# Substitutions in a nanobody directed at a Bacteroidota PDZ domain

The nanobody covered a surface formed by a helix, a short strand and the surrounding loops of its target, a PDZ domain-containing protein from Bacteroidota. Aromatic and aliphatic side chains lay there alongside polar groups and exposed backbone. All structures and outcomes described here were computed, and however plausible, they have not been verified by experiment.

Target sequence: MGKSSFKVSMGIMPDYTFSGNGVLVDGVSENRPAEKAGVKTGDVIIQLGEHKVSDVQTYMQALNKFNKGQSTKVKLLRGKEELTLDLTF

Starting nanobody sequence: QVQLVESGGGLVQPGGSLRLSCAASGFTSNVLLDGWFRQDPGKEREFVAALFRRNGNTAYADSVKGRFTISRDNAKNTLYLQMNNPKPEDTAVYYCARHTLRGGRAYDFEFDYWGQGTQVTVSS

Predicted complex (target, then binder):
């Protein structure tokens, strides 16, 4: 199963070619934090906890701020709608 | 046969410098990130630095920011870690690693290829 090299992971497949603001979710791994929180393919993650996410680099930096078992909020765009989901690592 | 081989480790004095190298061969997958990690015996592996292949952006652990620099020579297929002003707490086995797109999938910075490691000892 997916083994993260960082303390925590959400279990998403980022689109590393996306050039917009945020991280476009290209896939969601089963039974990982993102799926359990309700993240869907096509979502664009723009904030994780208090950390703004503008690209894959800032997403990586944000993940490094959390520990296993910690709960936080994930802010994302789904179409024209902004959603905030509860996520536990 | 995919292989990452670190070299350049050894003994260094505090305030000195050392450059680690990581030679890569046999890769056929798209490489998304190159990374350096380190580990003391009995401890969990710690992120040190990453280089994003698409745009050349870098990320560093707070503990090494401003002192270490990750870089790459594409012609030699070699990744570097320049360690300036090392401290005794930088003593560890250093590993290079790659995060790749495998079968169209690449989840959450899961580094899927690792070298054997090279020891760096910073004298106290």
């Amino acid at each position: 199963m997916g083994k993260s090299s960082f303390k925590v992971s959400m279990g998403i497949m980022p689109d590393y070619t996306f050039s917009g603001n945020g991280v476009l979710v290209d896939g969601v791994s089963e039974n990982r934090p993102a799926e359990k929180a309700g993240v869907k393919t096509g979502d664009v993650i723009i904030q994780l906890g208090e950390h703004k996410v503008s690209d894959v680099q800032t997403y990586m930096q944000a993940l490094n701020k959390f520990n296993k078992g910690q709960s936080t909020k994930v802010k994302l765009l789904r179409g024209k709608e902004e959603l905030t989901l509860d996520l536990t690592f | 046969q995919v292989q990452l081989v670190e070299s350049g480790g050894g003994l260094v004095q505090p305030g000195g410098s050392l450059r680690l190298s990581c030679a890569a061969s046999g890769f056929t997958s798209n490489v998304l990130l190159d990374g350096w990690f380190r580990q003391d015996p009995g401890k969990e592996r710690e992120f040190v630095a990453a280089l994003f292949r698409r745009n050349g952006n870098t990320a560093y652990a707070d503990s090494v920011k401003g002192r270490f620099t990750i870089s790459r020579d594409n012609a030699k297929n070699t990744l570097y870690l320049q360690m300036n002003n090392p401290k005794p707490e930088d003593t560890a086995v250093y590993y290079c690693a790659r995060h790749t797109l495998r079968g169209g999938r690449a989840y959450d910075f899961e580094f899927d290829y690792w070298g054997q490691g090279t020891q760096v000892t910073v004298s106290s």

Residues are numbered sequentially along each chain, without an antibody numbering scheme. The target's helix included Val56 to Lys65, and its strand Ile12 to Pro14. Every substitution was made in the nanobody, and each mutant was compared with the parent sequence, the best design up to that point.

## p.Phe52Leu, p.Asp108Trp and p.Phe109Tyr

In CDR2, Phe52 rested against Val56, Gln57 and Met60 of the target helix. In CDR3, Asp108 hydrogen-bonded to the target's Tyr59 and its backbone from Met10 to Ile12, while Phe109 lay among target Phe6, Tyr16, Val56, Tyr59, Met60 and Leu63. Predicted affinity fell, and the parent sequence was kept. The mutant could not be placed reliably. Tryptophan cannot reproduce a carboxylate's hydrogen bonds, but any of the substitutions may have contributed.

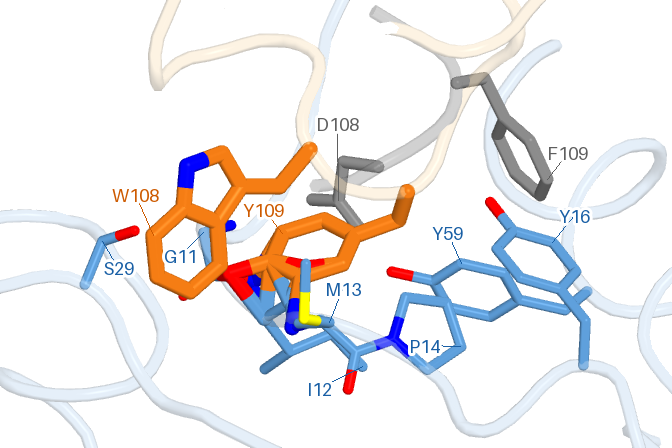
p.Phe109Tyr and p.Asp108Trp near target Ile12, Tyr16 and Tyr59, with old side chains in gray, new ones in orange and target residues in blue. The close-ups each come from a single predicted structure, whose polar contacts are dashed; some don't hold up in repeat predictions, and the text doesn't count them.

## p.Arg54Ile

Arg54 in CDR2 lay against target Thr17. The mutant performed about as well in silico as the parent sequence and was not retained. Isoleucine kept the contact, suggesting that a positive charge was unnecessary there. Elsewhere, Asp108 gained a hydrogen bond to target Ser9, and Glu110 lost its salt bridge to target Arg32.

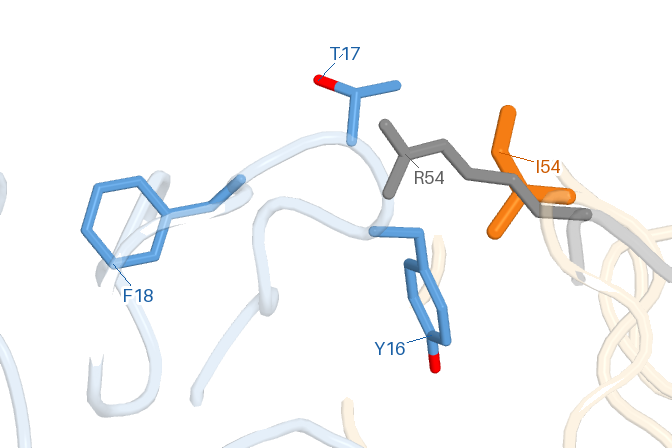
p.Arg54Ile beside target Tyr16, Thr17 and Phe18.

## p.Asn57Lys, p.Ala106Ser and p.Asp108Asn

Asn57 in CDR2 hydrogen-bonded to target Gln57. In CDR3, Ala106 grazed the target's strand and Tyr16, and Asp108 bonded to its backbone and Tyr59. Together the substitutions were predicted to destabilize the complex and were discarded. No dependable binding geometry emerged. Asparagine replaces one acceptor oxygen of aspartate with a donor, which may suit backbone amides poorly, although this substitution was not isolated.

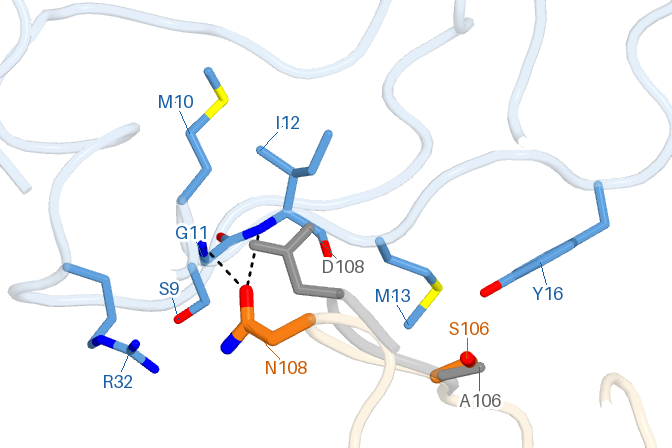
p.Asp108Asn and p.Ala106Ser near target Ser9 to Met13, Tyr16 and Arg32.

## p.Asn55Leu

Asn55 in CDR2 had no persistent contact with the target. Its replacement was expected to reduce affinity, so the parent sequence stood. The model found no convincing placement for the mutant, a result the contacts did not explain.

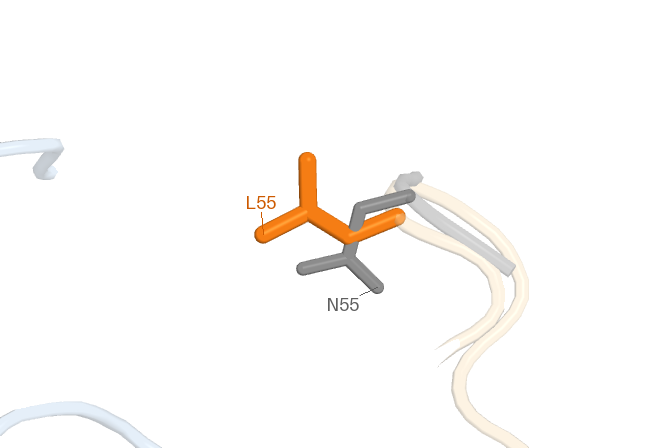
p.Asn55Leu, with no target residue close enough to be drawn.

## p.Leu33Ile, p.Arg54Ile and p.Tyr107Ile

Leu33 in CDR1 contacted target Tyr16 and Met60, Arg54 contacted target Thr17, and Tyr107 in CDR3 lay over target Ile12, Met13 and Ser29. Predicted affinity rose, and this mutant became the parent sequence.

Ile33 and Ile54 kept their predecessors' partners, whereas Ile107 settled against target Gly11 and Met13. Framework Phe47 reached target Asn64, Asn55 bonded to target Gln57, and Asp108 bonded to target Ser9, although Thr58 lost a backbone bond to Gln57. Compact, branched side chains may have seated the loops better. Since p.Arg54Ile alone had been neutral, the gain probably involved at least one of the other substitutions.

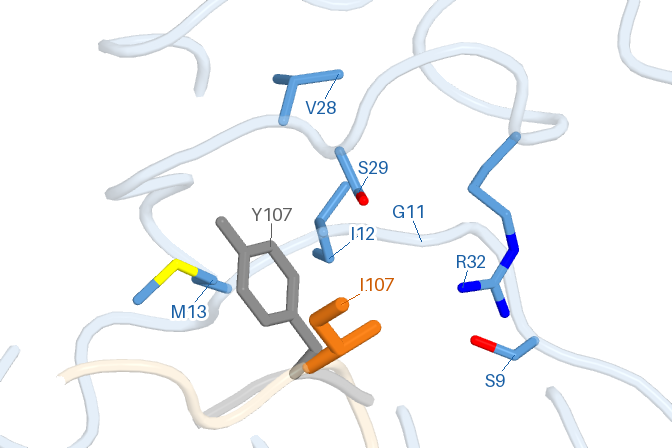
p.Tyr107Ile near target Gly11, Ile12, Met13 and Ser29.

## p.Arg53Trp, p.His99Leu and p.Ile107Tyr

Arg53 in CDR2 made no lasting target contact. In CDR3, His99 hydrogen-bonded to target Tyr16, and Ile107 touched target Gly11 and Met13. Predicted affinity was essentially unchanged, and the parent sequence was kept. Trp53 also stayed clear of the target, Leu99 packed against Tyr16, and Tyr107 spread across target Ile12, Met13 and Gly27 to Ser29. This broader coverage may have been offset by Asp108 losing its bond to target Ser9 and its packing against the strand.

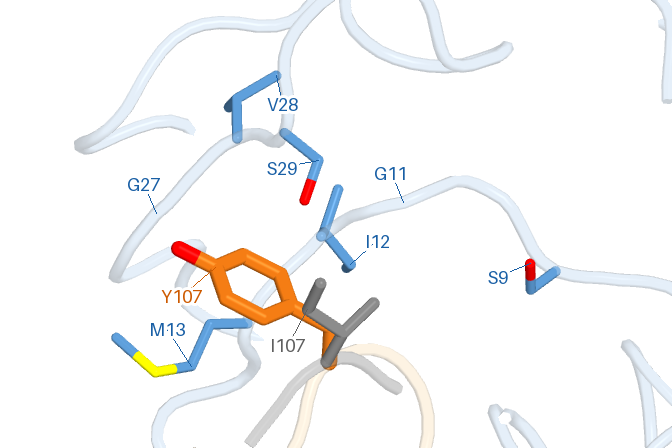
p.Ile107Tyr near target Ile12, Met13 and Gly27 to Ser29.

## p.Phe52His

The ring of Phe52 now contacted target Tyr16, Val56, Gln57 and Met60. Predicted affinity fell sharply, and the substitution was dropped. The mutant had no trustworthy modelled position. Histidine is smaller and more polar than phenylalanine, so this largely hydrophobic patch probably required a bulky nonpolar partner.

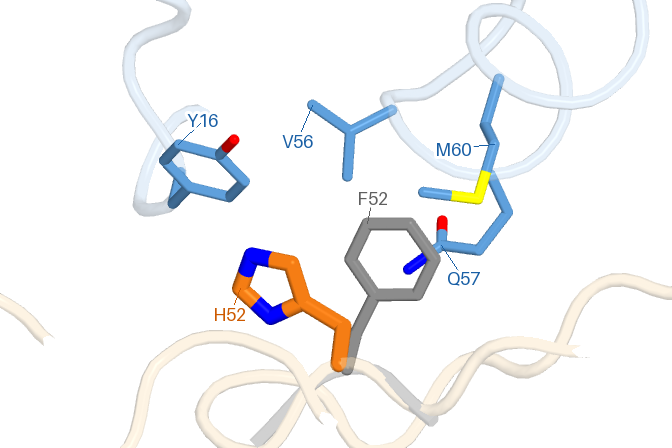
p.Phe52His, laid onto the earlier design's pose, beside target Tyr16, Val56, Gln57 and Met60.

## p.His99Val

His99 formed a hydrogen bond with target Tyr16. Valine left the predicted stability of the complex much as it was and was not adopted. It made no consistent target contact, and Ile33 also lost touch with Tyr16. The histidine's bond therefore appeared dispensable, perhaps because water could satisfy the same polar groups.

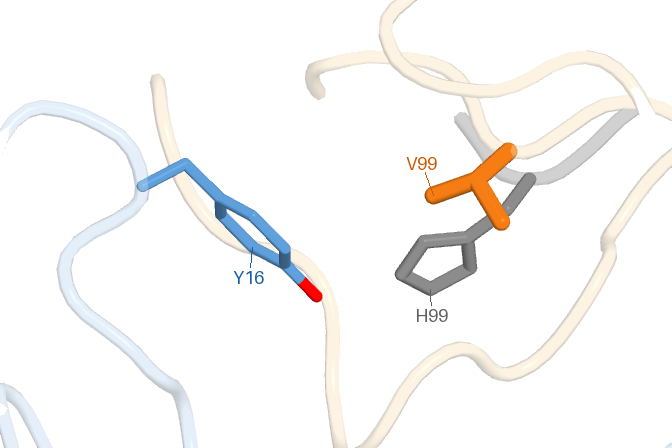
p.His99Val beside target Tyr16.

## p.Asn55Leu

In the current parent sequence, Asn55 hydrogen-bonded to target Gln57. The leucine mutant outperformed it in silico and was carried forward. Leu55 only brushed target Tyr16 and Phe18, but Ile54 now packed against Tyr16, and the backbone of Phe109 bonded to target Ser5. The same substitution had been unfavorable in the starting design, so its effect apparently depended on the intervening isoleucines, possibly the adjacent Ile54.

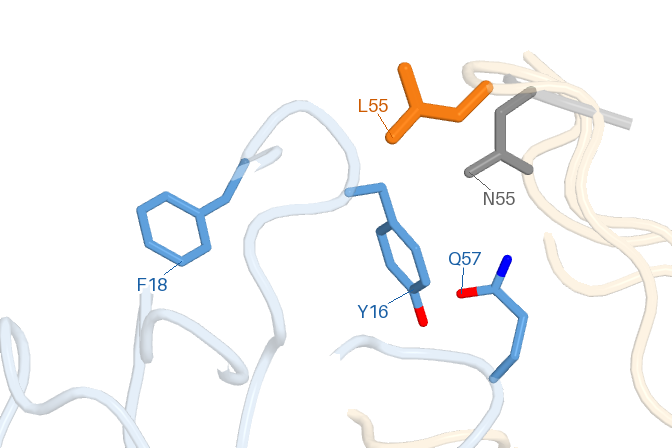
p.Asn55Leu near target Tyr16, Phe18 and Gln57.

## p.Ile107Leu, p.Phe109Met and p.Asp112Leu

Within CDR3, Ile107 now only skimmed target Ile12 and Met13, and Asp112 had no stable contact. Phe109 packed among target Phe6, Tyr16, Tyr59, Met60 and Leu63. The combination was predicted to destabilize the complex severely and was rejected.

Leu107 met target Gly11, and Leu112 grazed target Lys3. Met109 no longer reached Tyr16 or Leu63, and the salt bridge from Glu110 to target Arg32 disappeared. A flexible chain may have filled the pocket less completely than a ring, though the loss could not be assigned to one substitution.

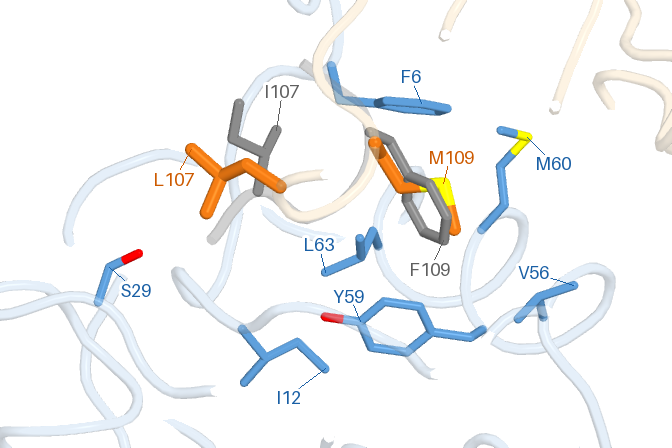
p.Phe109Met and p.Ile107Leu near target Phe6, Ile12, Tyr59, Met60 and Leu63.

## p.Phe109Tyr

Phe109 occupied the same hydrophobic pocket, with its backbone bonded to target Ser5. Adding a hydroxyl was expected to reduce affinity, and phenylalanine was retained. Tyr109 preserved the ring's contacts and bonded to the backbone of target Val56, but lost the Ser5 bond. Neighboring Asp108 ceased to pack against target Ile12, Pro14 and Tyr59. The new bond perhaps did not repay the cost of burying a hydroxyl and shifting the loop.

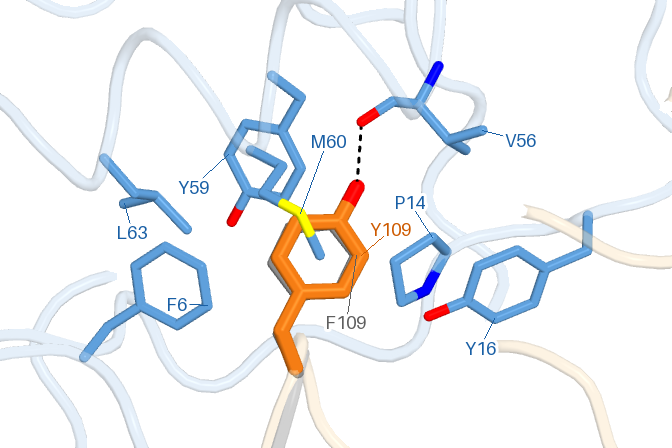
p.Phe109Tyr among target Phe6, Tyr16, Val56, Tyr59, Met60 and Leu63.

## p.Ala50Leu, p.Asp108Leu and p.Phe111Leu

Ala50 in CDR2 and Phe111 in CDR3 both touched target Met60, and Phe111 also engaged target Lys3 and Ser5. Asp108 bonded to target Ser9, Tyr59 and the backbone from Met10 to Ile12. The mutant underperformed by a wide margin in silico and was set aside. Its position on the target was unresolved. Leu108 could form no side-chain hydrogen bonds, and Leu50 may have crowded Met60, but these effects were not separated.

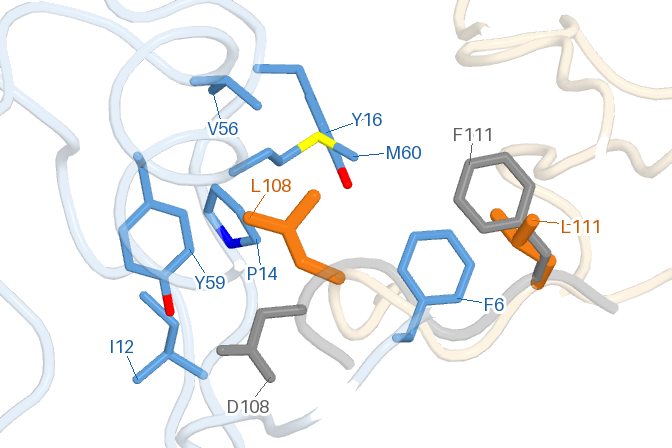
p.Asp108Leu and p.Phe111Leu near target Phe6, Ile12, Tyr59 and Met60.

## p.Leu32Val, p.Ile107Val and p.Phe109Met

Leu32 in CDR1 leaned on target Tyr16, Ile107 lightly touched the target strand, and Phe109 filled its pocket. Predicted affinity declined, leaving the parent sequence in place. Val32 still contacted Tyr16, and Val107 packed against target Gly11 and Met13. Met109 reached target Leu63 this time but again lacked the Tyr16 contact and Ser5 bond. This was consistent with a preference for the ring, without isolating it.

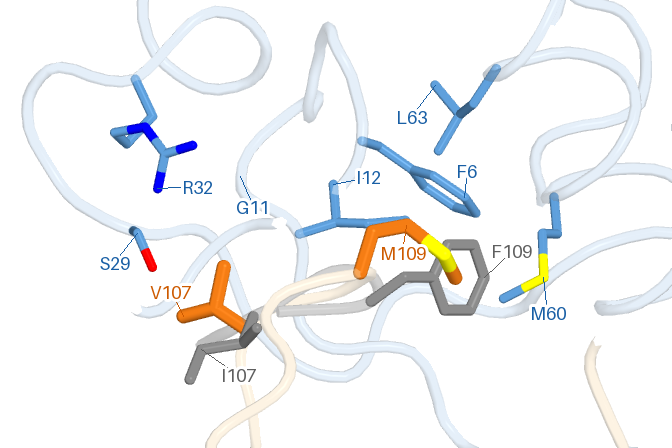
p.Phe109Met and p.Ile107Val near target Phe6, Gly11, Met60 and Leu63.

## p.Thr58Ile

Thr58 in CDR2 made only marginal contact with target Gln57. Isoleucine was predicted to stabilize the complex, and the mutant became the parent sequence. The backbone of Ile58 hydrogen-bonded to Gln57, Leu55 packed against target Ser19, and Asn57 against target Val56, while Phe109 lost its Ser5 bond. Because the new bond at position 58 came from the backbone, isoleucine probably acted indirectly, by adjusting how CDR2 sat.

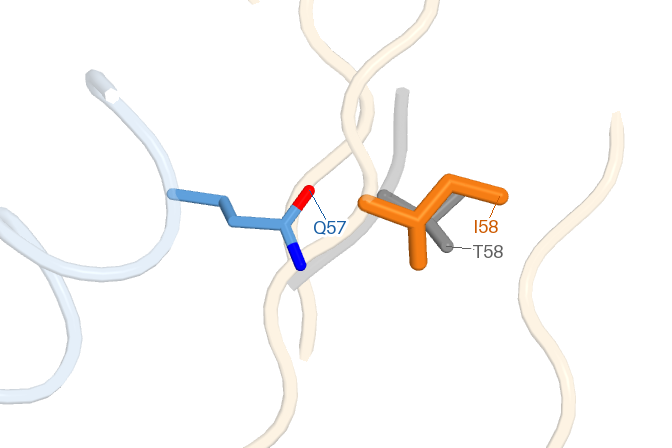
p.Thr58Ile beside target Gln57.

## p.Ser29Glu, p.His99Leu and p.Phe109Tyr

The nanobody's Ser29, in CDR1, had no regular target contact. His99 bonded to target Tyr16, and Phe109 sat in its pocket. The mutant roughly matched the parent sequence in silico and did not replace it. Glu29 remained away from the interface, Leu99 grazed Tyr16, and Tyr109 bonded to target Ser5 and the Val56 backbone. Asn57 gained a bond to target Asp55, while Asp108 lost some bonds to target Ser9 and Ile12. Gains and losses may have cancelled.

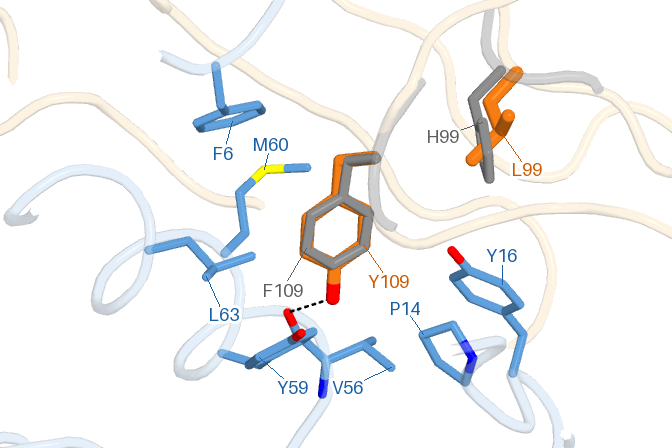
p.Phe109Tyr and p.His99Leu near target Phe6, Tyr16, Val56 and Met60.

## p.Phe109Tyr

Phe109 still contacted target Phe6, Tyr16, Tyr59, Met60 and Leu63. With tyrosine as the only substitution, predicted affinity fell, and the parent sequence was kept. The hydroxyl again bonded to the backbone of target Val56. Asp108 lost bonds to Ser9 and Ile12, and Arg105 lost contact with target Met13. Similar changes at Asp108 had occurred in the preceding, neutral mutant, so its other substitutions may have compensated for the tyrosine.

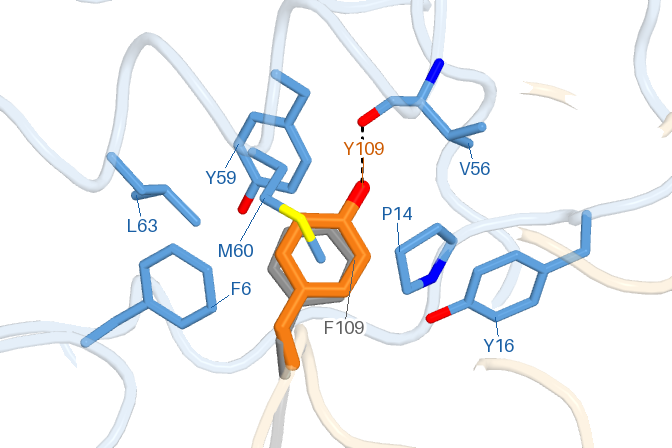
p.Phe109Tyr surrounded by target Phe6, Pro14, Tyr16, Val56, Tyr59, Met60 and Leu63.

## The resulting design

The best design carried p.Leu33Ile, p.Arg54Ile, p.Asn55Leu, p.Thr58Ile and p.Tyr107Ile. It far outperformed the starting nanobody in silico, although its interface was modelled with only moderate confidence.

Final nanobody sequence: QVQLVESGGGLVQPGGSLRLSCAASGFTSNVLIDGWFRQDPGKEREFVAALFRILGNIAYADSVKGRFTISRDNAKNTLYLQMNNPKPEDTAVYYCARHTLRGGRAIDFEFDYWGQGTQVTVSS

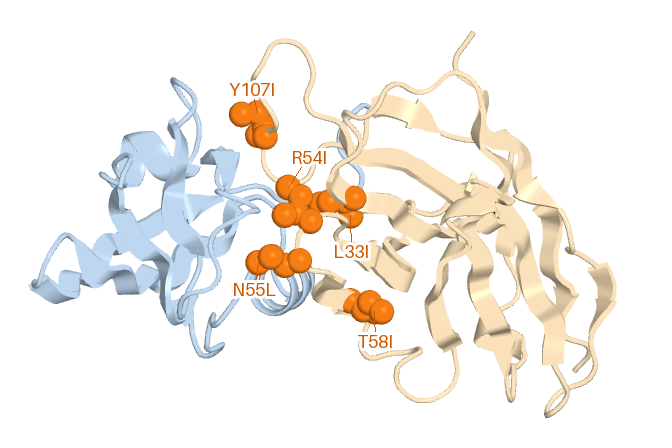
The whole final complex, with the target in pale blue, the nanobody in pale orange and side chains that differ from the start as orange spheres.

## What the target favored in a binder

The predictions favored phenylalanine at nanobody positions 52 and 109, covering the hydrophobic surface around target Tyr16 and Met60. They also favored keeping Asp108, whose carboxylate bonded to target Ser9, Tyr59 and the backbone between Met10 and Ile12. Every mutant lacking it fared worse, although each carried other substitutions. Salt bridges from Asp62 to target Lys65 and from Glu110 to target Arg32 flanked this core but were not tested directly.

Around the core, the predictions favored branched aliphatic residues: isoleucine at 33, 54 and 107 as a group, isoleucine at 58, and leucine at 55 only once that group was present. Position 99 tolerated the loss of its hydrogen bond. The substitutions to avoid were those that made the central rings more polar, namely histidine at 52 and tyrosine at 109, and probably also methionine at 109 or any replacement of Asp108.